# Fitting a nanobody to a TfoX N-terminal domain

Methionines, cysteines and aromatic rings make an oily surface, while lysines and arginine beside them bring positive charge. A binder must somehow accommodate both at this site on a TfoX N-terminal domain-containing protein from Alphaproteobacteria.

Target sequence: MKGKWKQSPPELIAAFDAAIAGRPGVERRQMFGCPCAFLKGNMLSGLFQDQMMVRLSEADRAKASLEAAATPFAPGGRPMREYVVLPPEIVADKRKVGAWLKRAIAHVETMPAKKPPKTKDKA

Starting nanobody: QVQLQESGGGLVQPGGSLRLSCAASGDFSSYNQMGWYRQSPGKQRELVATIDPGGNTEHVYSVKGRFTISRENAKNAWYLQMNSLKPEDTGVYYCHASLFELIESWGQGTQVTVSS

Computed backbone of the complex, before any changes:
């Protein structure tokens, strides 16, 4: 069936959860059915179908392309400038995926904290 | 890119019903949230309802039990069934799609008027 959403494989979810576990300030969220990780309200990483994306500085995106064969995160052909997709061999290696998440955390740490919505309804 | 077009707005008496439709041109399978927002004159645009690719829905308090969001993937479309309409539901209704907080697309809006 064309256009069907692919759920992230359980092994990908487990690798993602293990890679973000225990990192100070990192919040795991489920956004629109997708696991993702935030630091002070800024997204640093997430899962989109079978892909793990990470938010990196320009310098670290260049390193990821050259050293890890990372590719732009480009759902529907539209690249998200700050994000790259880690290839499966990186994601499967706990040390390597952890190192790239550390770089993503360092990048997002330099950003201002996001403010909560001011008109949010209360239950 | 993805373009969104609303239809189904109009003038209706209190207690009446309308069904809004959003047709997407292009492949919106790259988005992971679809929804409806509304805006009354002089007020901020507010969320009404959302639906994700897994079919999970969320509705704001003021419309729970009266409005239902749904989708039809084969037609690249989602809908808002609006029942038991009240004058306070009057406003411009926008369909919306997003990929996390990264990108979003908006329709042009369709007017819903509930005469008191």
């Amino acid at each position: 069936m064309k256009g069907k959403w692919k759920q992230s494989p359980p092994e990908l979810i487990a690798a993602f959860d293990a890679a973000i576990a225990g990192r100070p300030g990192v919040e795991r969220r489920q956004m629109f059915g997708c696991p993702c990780a935030f630091l002070k309200g800024n997204m640093l990483s997430g899962l989109f179908q079978d892909q793990m994306m990470v938010r990196l500085s320009e310098a670290d995106r260049a390193k990821a392309s050259l050293e890890a064969a990372a590719t732009p995160f480009a759902p529907g052909g539209r690249p998200m400038r700050e994000y790259v997709v880690l290839p499966p061999e990186i994601v499967a290696d706990k040390r390597k995926v952890g190192a790239w998440l550390k770089r993503a955390i360092a990048h997002v740490e330099t950003m201002p904290a996001k403010k909560p919505p001011k008109t949010k309804d209360k239950a | 890119q993805v373009q969104l077009q609303e239809s189904g707005g109009g003038l209706v008496q209190p207690g009446g019903s309308l069904r809004l439709s959003c047709a997407a041109s292009g492949d919106f399978s790259s988005y992971n949230q679809m929804g409806w927002y509304r805006q009354s004159p002089g007020k901020q645009r507010e969320l009404v309802a959302t639906i994700d690719p897994g079919g999970n829905t969320e509705h704001v308090y003021s419309v729970k039990g009266r409005f239902t969001i749904s989708r039809e993937n084969a037609k690249n479309a989602w809908y808002l069934q609006m029942n038991s309409l009240k004058p306070e539901d009057t406003g411009v209704y926008y369909c919306h799609a997003s990929l996390f907080e990264l990108i979003e697309s908006w329709g042009q809006g369709t007017q819903v008027t509930v005469s008191s």

Every structure and binding effect here is computed, not measured. Numbering runs sequentially along each chain, without an antibody scheme. Each variant is compared with the parent, the best design so far.

## 1. What do Y31N and N32Y do together?

In the binder's CDR1, Tyr31 only grazes target Trp5, while Asn32 rests against target Trp5, Phe32 and Cys34.

Prediction: Computed binding drops sharply, and the parent stays. The variant has no reliable pose, and either change could be responsible.

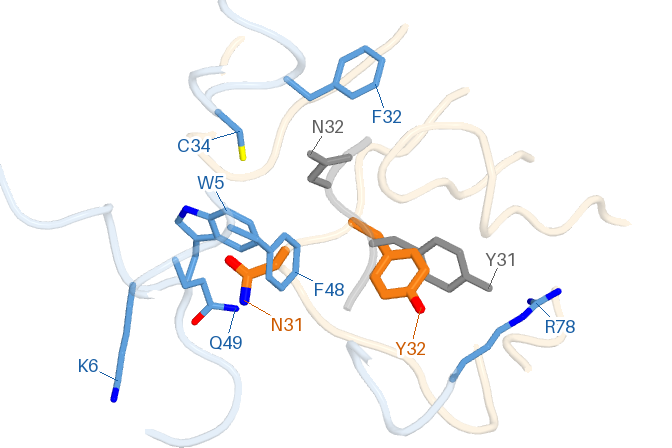
Y31N and N32Y overlaid on the parent's pose near target Trp5, Phe32 and Cys34, with old side chains gray, new ones orange and target residues blue. Only one of the repeated predictions is pictured each time, with dashes for its possible hydrogen bonds; only those that persist from model to model count as bonds in the text.

## 2. What about N32Y alone?

This time only the binder's Asn32 changes, between target Trp5, Phe32 and Cys34.

Prediction: This single change is predicted to be highly damaging, leaving no dependable pose. A space that suits asparagine probably cannot hold a tyrosine ring.

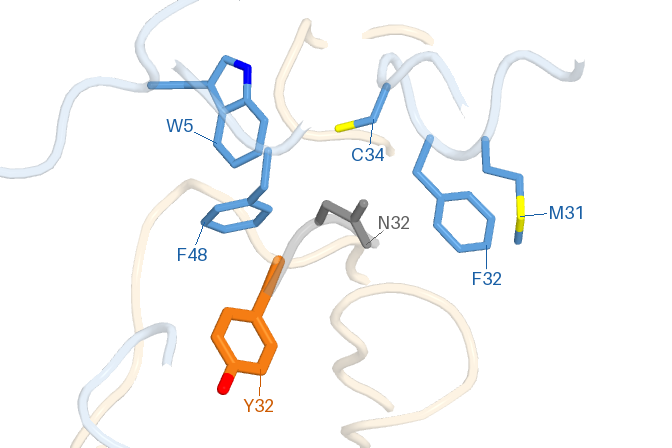
N32Y overlaid on the parent's pose near target Trp5, Phe32 and Cys34.

## 3. How does L99F fare in CDR3?

The binder's Leu99 lies against target Phe48, Pro75 and Met80.

Prediction: The variant scores below the parent, and its placement is uncertain. Both side chains are hydrophobic, so the likelier problem is fitting a larger, flat ring.

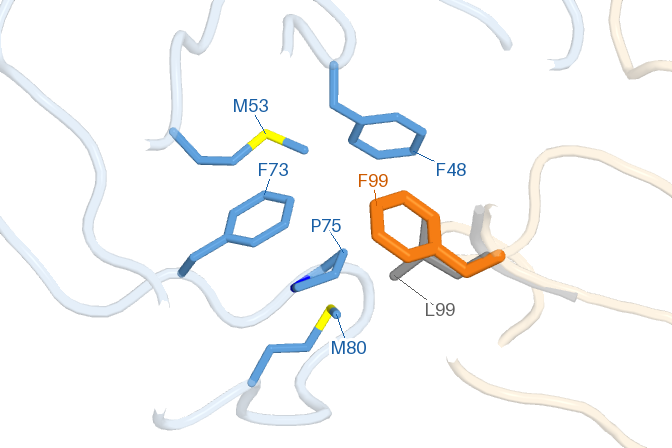
L99F among target Phe48, Phe73, Pro75 and Met80.

## 4. What follows from D52E and L99P?

The binder's Asp52, in CDR2, touches target Phe32. Leu99 meets target Phe48, Pro75 and Met80.

Prediction: The pair is predicted to be strongly deleterious, with no trustworthy pose. Proline may shorten the loop's hydrophobic reach and distort its backbone, though the longer acid could also contribute.

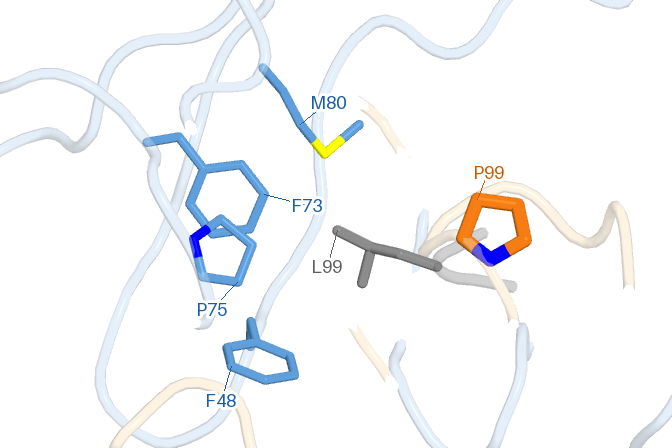
L99P near target Phe48, Pro75 and Met80.

## 5. What does Q33R do?

The binder's Gln33, in CDR1, leans on target Phe32.

Prediction: Computed binding goes up, making this variant the new parent. Arg33 touches the same ring. It may cover that ring more snugly, but the contacts alone do not explain the gain.

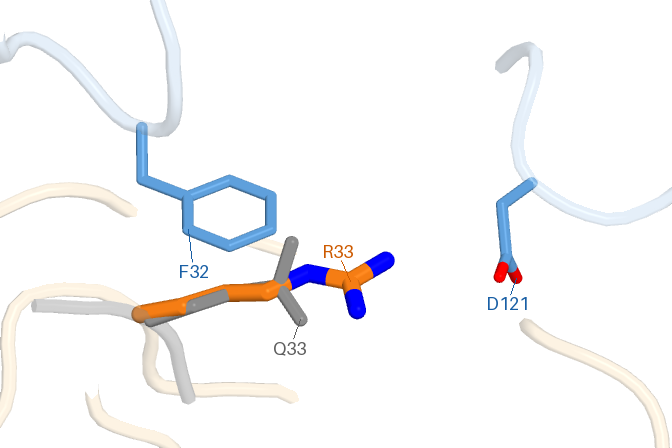
Q33R with target Phe32 and Asp121.

## 6. How do S29F and S30V play out?

In CDR1, the binder's Ser29 makes a backbone hydrogen bond to target Gln49, and Ser30 touches target Pro75.

Prediction: The pair is predicted to be beneficial, and both changes carry forward. Phe29 lies along target Gly3, Lys4 and Trp5, while Val30 keeps the Pro75 contact. Extra nonpolar packing plausibly helps, though neither change can take sole credit.

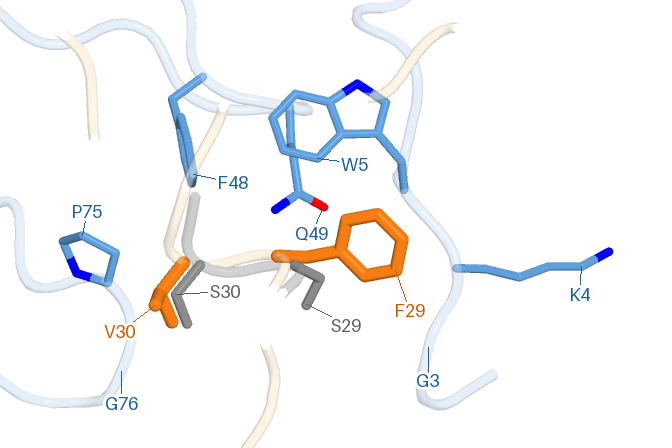
S29F and S30V with target Gly3, Lys4, Trp5, Gln49 and Pro75.

## 7. What happens with F29S and E58G?

The binder's Phe29 covers target Gly3, Lys4 and Trp5. Glu58, in CDR2, touches target Lys120.

Prediction: The variant scores far below the parent and lacks a credible pose. Losing the ring may cost packing, but the glycine could matter too.

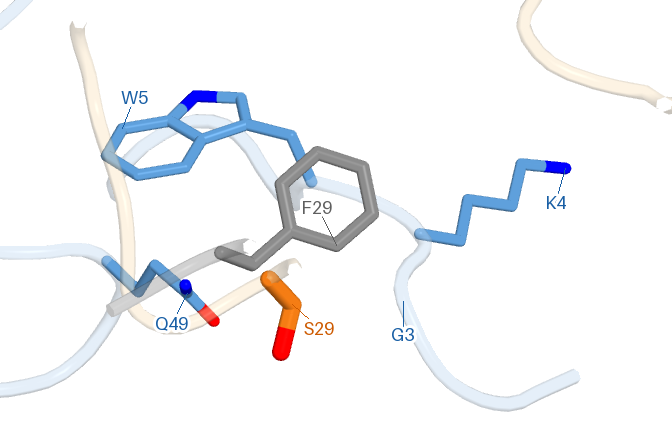
F29S near target Gly3, Lys4, Trp5 and Gln49.

## 8. Where do F29Y and R33S lead?

The binder's Phe29 sits on target Gly3, Lys4 and Trp5, and Arg33 on target Phe32.

Prediction: Computed binding falls steeply. Tyr29 reaches only Gly3, Ser33 still touches Phe32, and the binder's Leu99 loses target Met80. The added hydroxyl may displace the ring, or the short serine may let the binder shift.

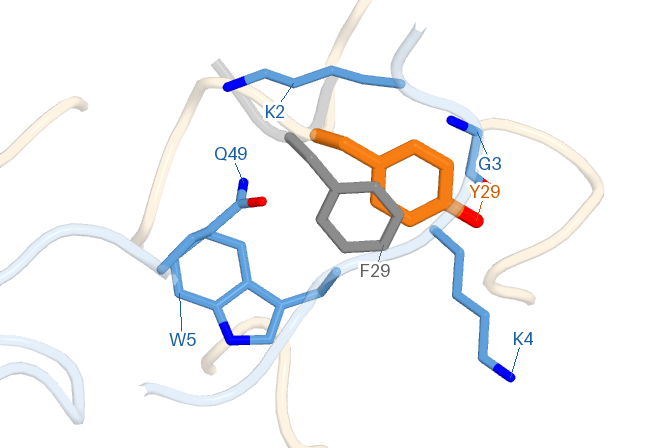
F29Y with target Gly3, Lys4 and Trp5.

## 9. What is the effect of Y31E?

The binder's Tyr31 makes only glancing contact with target Trp5.

Prediction: The change is predicted to be very harmful, and no convincing pose emerges. So slight a contact hardly explains this. Tyrosine may support the shape of CDR1, or a charge may be unwelcome here.

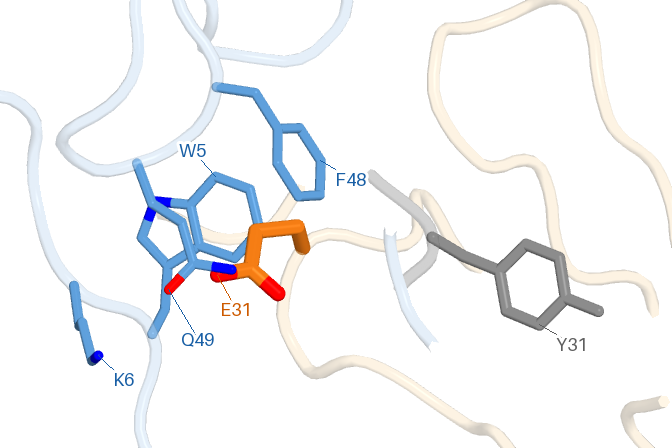
Y31E overlaid on the parent's pose near target Trp5, Lys6, Phe48 and Gln49.

## 10. What comes of F29G and P53T?

The binder's Phe29 touches target Gly3, Lys4 and Trp5, and Pro53 in CDR2 also meets Trp5.

Prediction: This variant ends up far below the parent in computed binding, with no settled pose. Both changes remove a partner of Trp5 and could loosen their loops, so the blame cannot be divided.

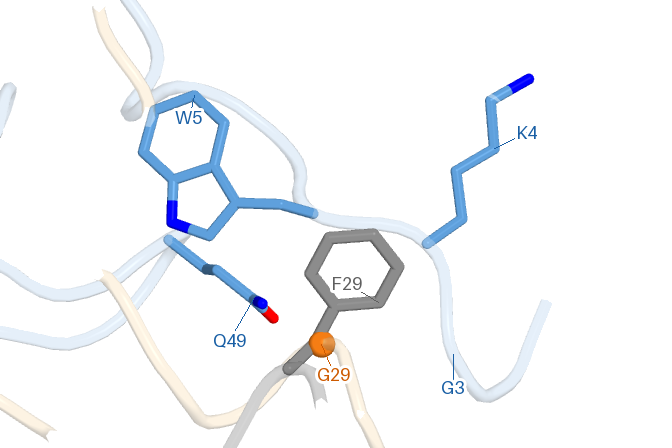
F29G near target Gly3, Lys4 and Trp5.

## 11. How does I103R fare?

In the parent, the binder's CDR3 residue Ile103 rests on target Met80.

Prediction: Arginine is predicted to be severely damaging, and the pose becomes unreliable. Repulsion from nearby target Arg78 is a plausible cause.

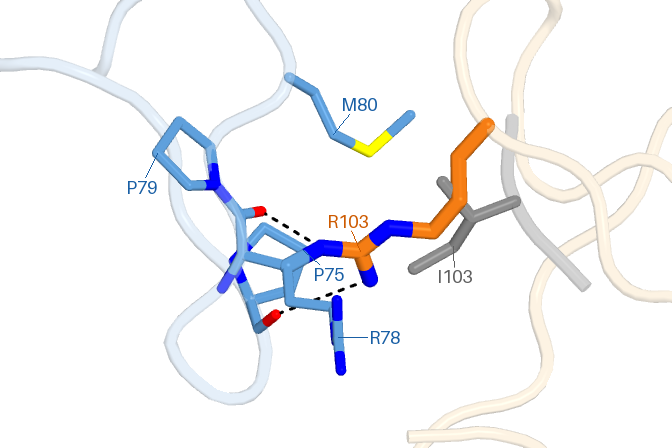
I103R near target Arg78 and Met80.

## 12. What does F100D do?

The binder's Phe100, in CDR3, nestles among target Met31, Cys34, Cys36, Met43, Phe48 and Met53.

Prediction: Computed binding plunges, leaving no dependable placement. Aspartate would probably underfill this oily pocket and bury a charge without a partner.

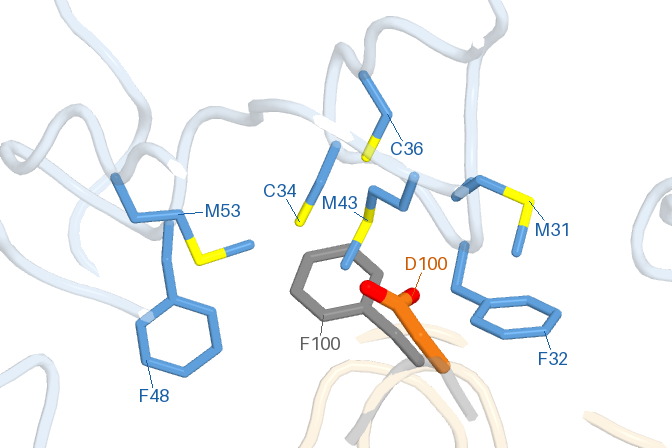
F100D overlaid on the parent's pose among target Met31, Cys34, Cys36, Met43, Phe48 and Met53.

## 13. What about F29M with L102P?

The binder's Phe29 lines target Gly3, Lys4 and Trp5. In CDR3, Leu102 contacts target Met43, Met80 and Tyr83.

Prediction: The variant scores far below the parent, without a reliable pose. Methionine lacks the flat ring and proline may bend CDR3, so either could be at fault.

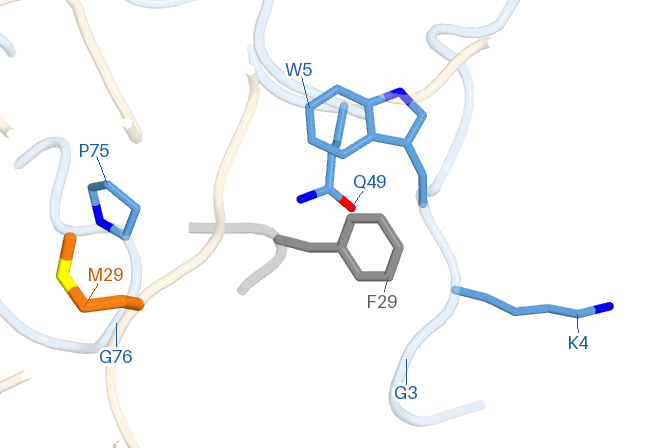
F29M overlaid on the parent's pose near target Gly3, Lys4 and Trp5.

## 14. How do Y31N and R33K combine?

The binder's Tyr31 brushes target Trp5, and Arg33 lies against target Phe32.

Prediction: Together they are predicted to be highly deleterious, and the pose is uncertain. Every replacement of Tyr31 so far accompanies a large loss, hinting at a structural role, but the lysine's share is unknown.

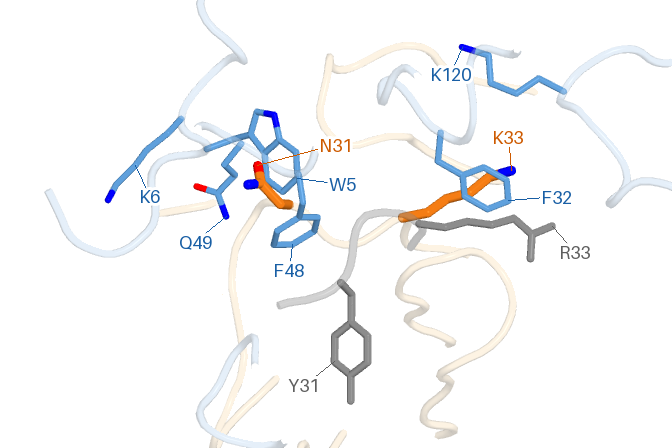
Y31N and R33K overlaid on the parent's pose near target Trp5 and Phe32.

## 15. What happens with F28I?

The binder's Phe28, in CDR1, has no lasting contact with the target.

Prediction: Computed binding rises sharply, and this variant becomes the parent. Ile28 makes no steady contact either, although the binder's Glu58 gains a salt bridge to target Lys120. The effect is presumably indirect, perhaps through the way CDR1 settles against the nanobody's core.

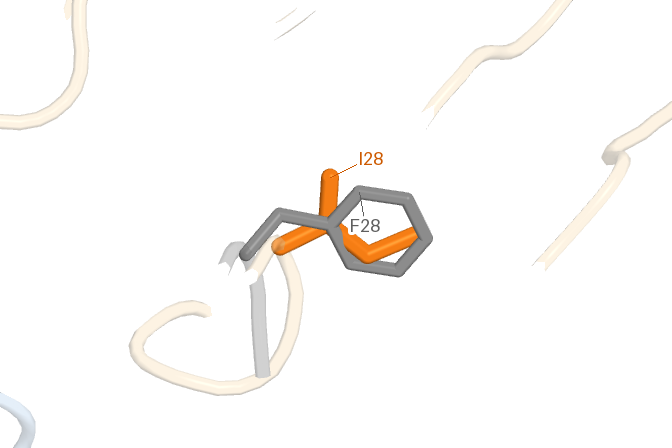
F28I, with no target residue close enough to be drawn.

## 16. What is the effect of I103D?

The binder's Ile103 now touches both Arg78 and Met80 of the target.

Prediction: The change is predicted to be advantageous and is kept. Asp103 forms a salt bridge with Arg78 and still meets Met80. Elsewhere, the binder's Leu102 picks up target Phe73, while Glu58 loses its bridge to target Lys120. Charge pairing would explain why aspartate and arginine have opposite effects at position 103.

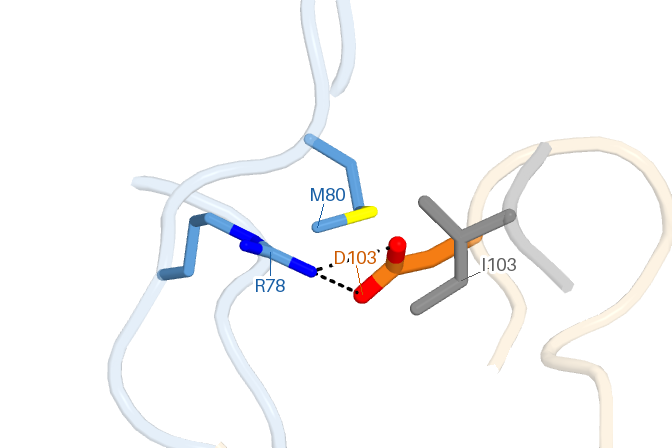
I103D with target Arg78 and Met80.

## 17. How does R33L compare?

The binder's Arg33 rests on target Phe32.

Prediction: The swap is predicted to be neutral, so the parent stays. Leu33 touches the same ring, suggesting that packing matters more here than positive charge.

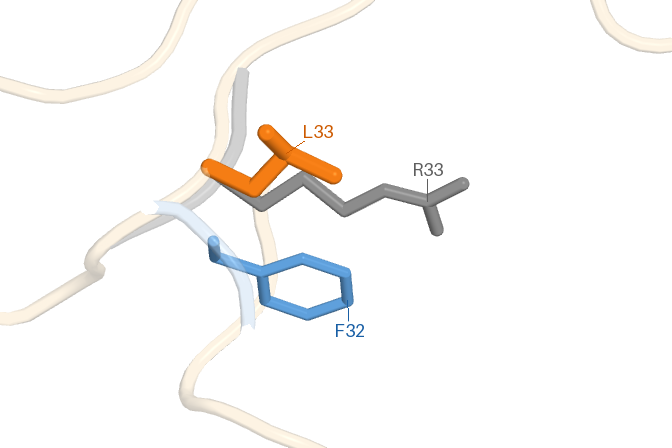
R33L beside target Phe32.

## What this target wants

The best design overall carries F28I, S29F, S30V, Q33R and I103D. It scores far above the start, with a confidently predicted interface.

Final nanobody: QVQLQESGGGLVQPGGSLRLSCAASGDIFVYNRMGWYRQSPGKQRELVATIDPGGNTEHVYSVKGRFTISRENAKNAWYLQMNSLKPEDTGVYYCHASLFELDESWGQGTQVTVSS

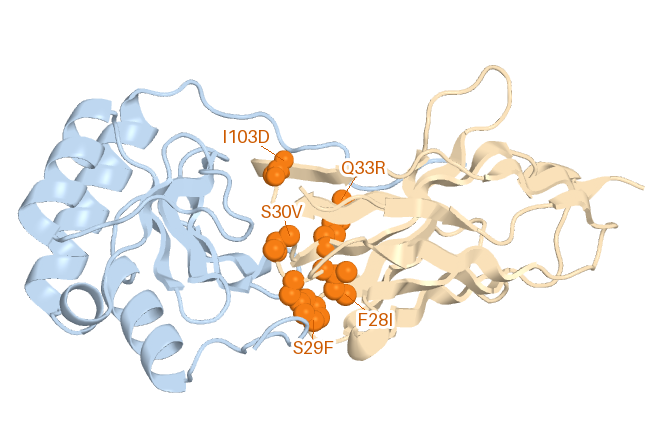
The final complex, target pale blue and binder pale orange, with side chains that differ from the start as orange spheres.

The predictions favor a hydrophobic CDR3. The binder's Phe100 fills the pocket around target Met31, Met43, Phe48 and Met53, flanked by Leu99 and Leu102, which both reach target Phe73 and Met80. At the edge, position 103 prefers an acid facing target Arg78.

In CDR1, the favored arrangement has Phe29 along target Gly3 to Trp5, Val30 on target Pro75, and a compact Asn32. Arginine and leucine serve about equally at position 33, against target Phe32. In CDR2, Asp52 and Pro53 add contacts with target Phe32 and Trp5. Isoleucine at 28 and tyrosine at 31 are also favored, despite little direct contact.

The predictions argue against tyrosine at 32, phenylalanine at 99, acids at 31 or 100, and arginine at 103. Prolines at 99 or 102 and replacements for Phe29 also look risky, though they appear only alongside other changes.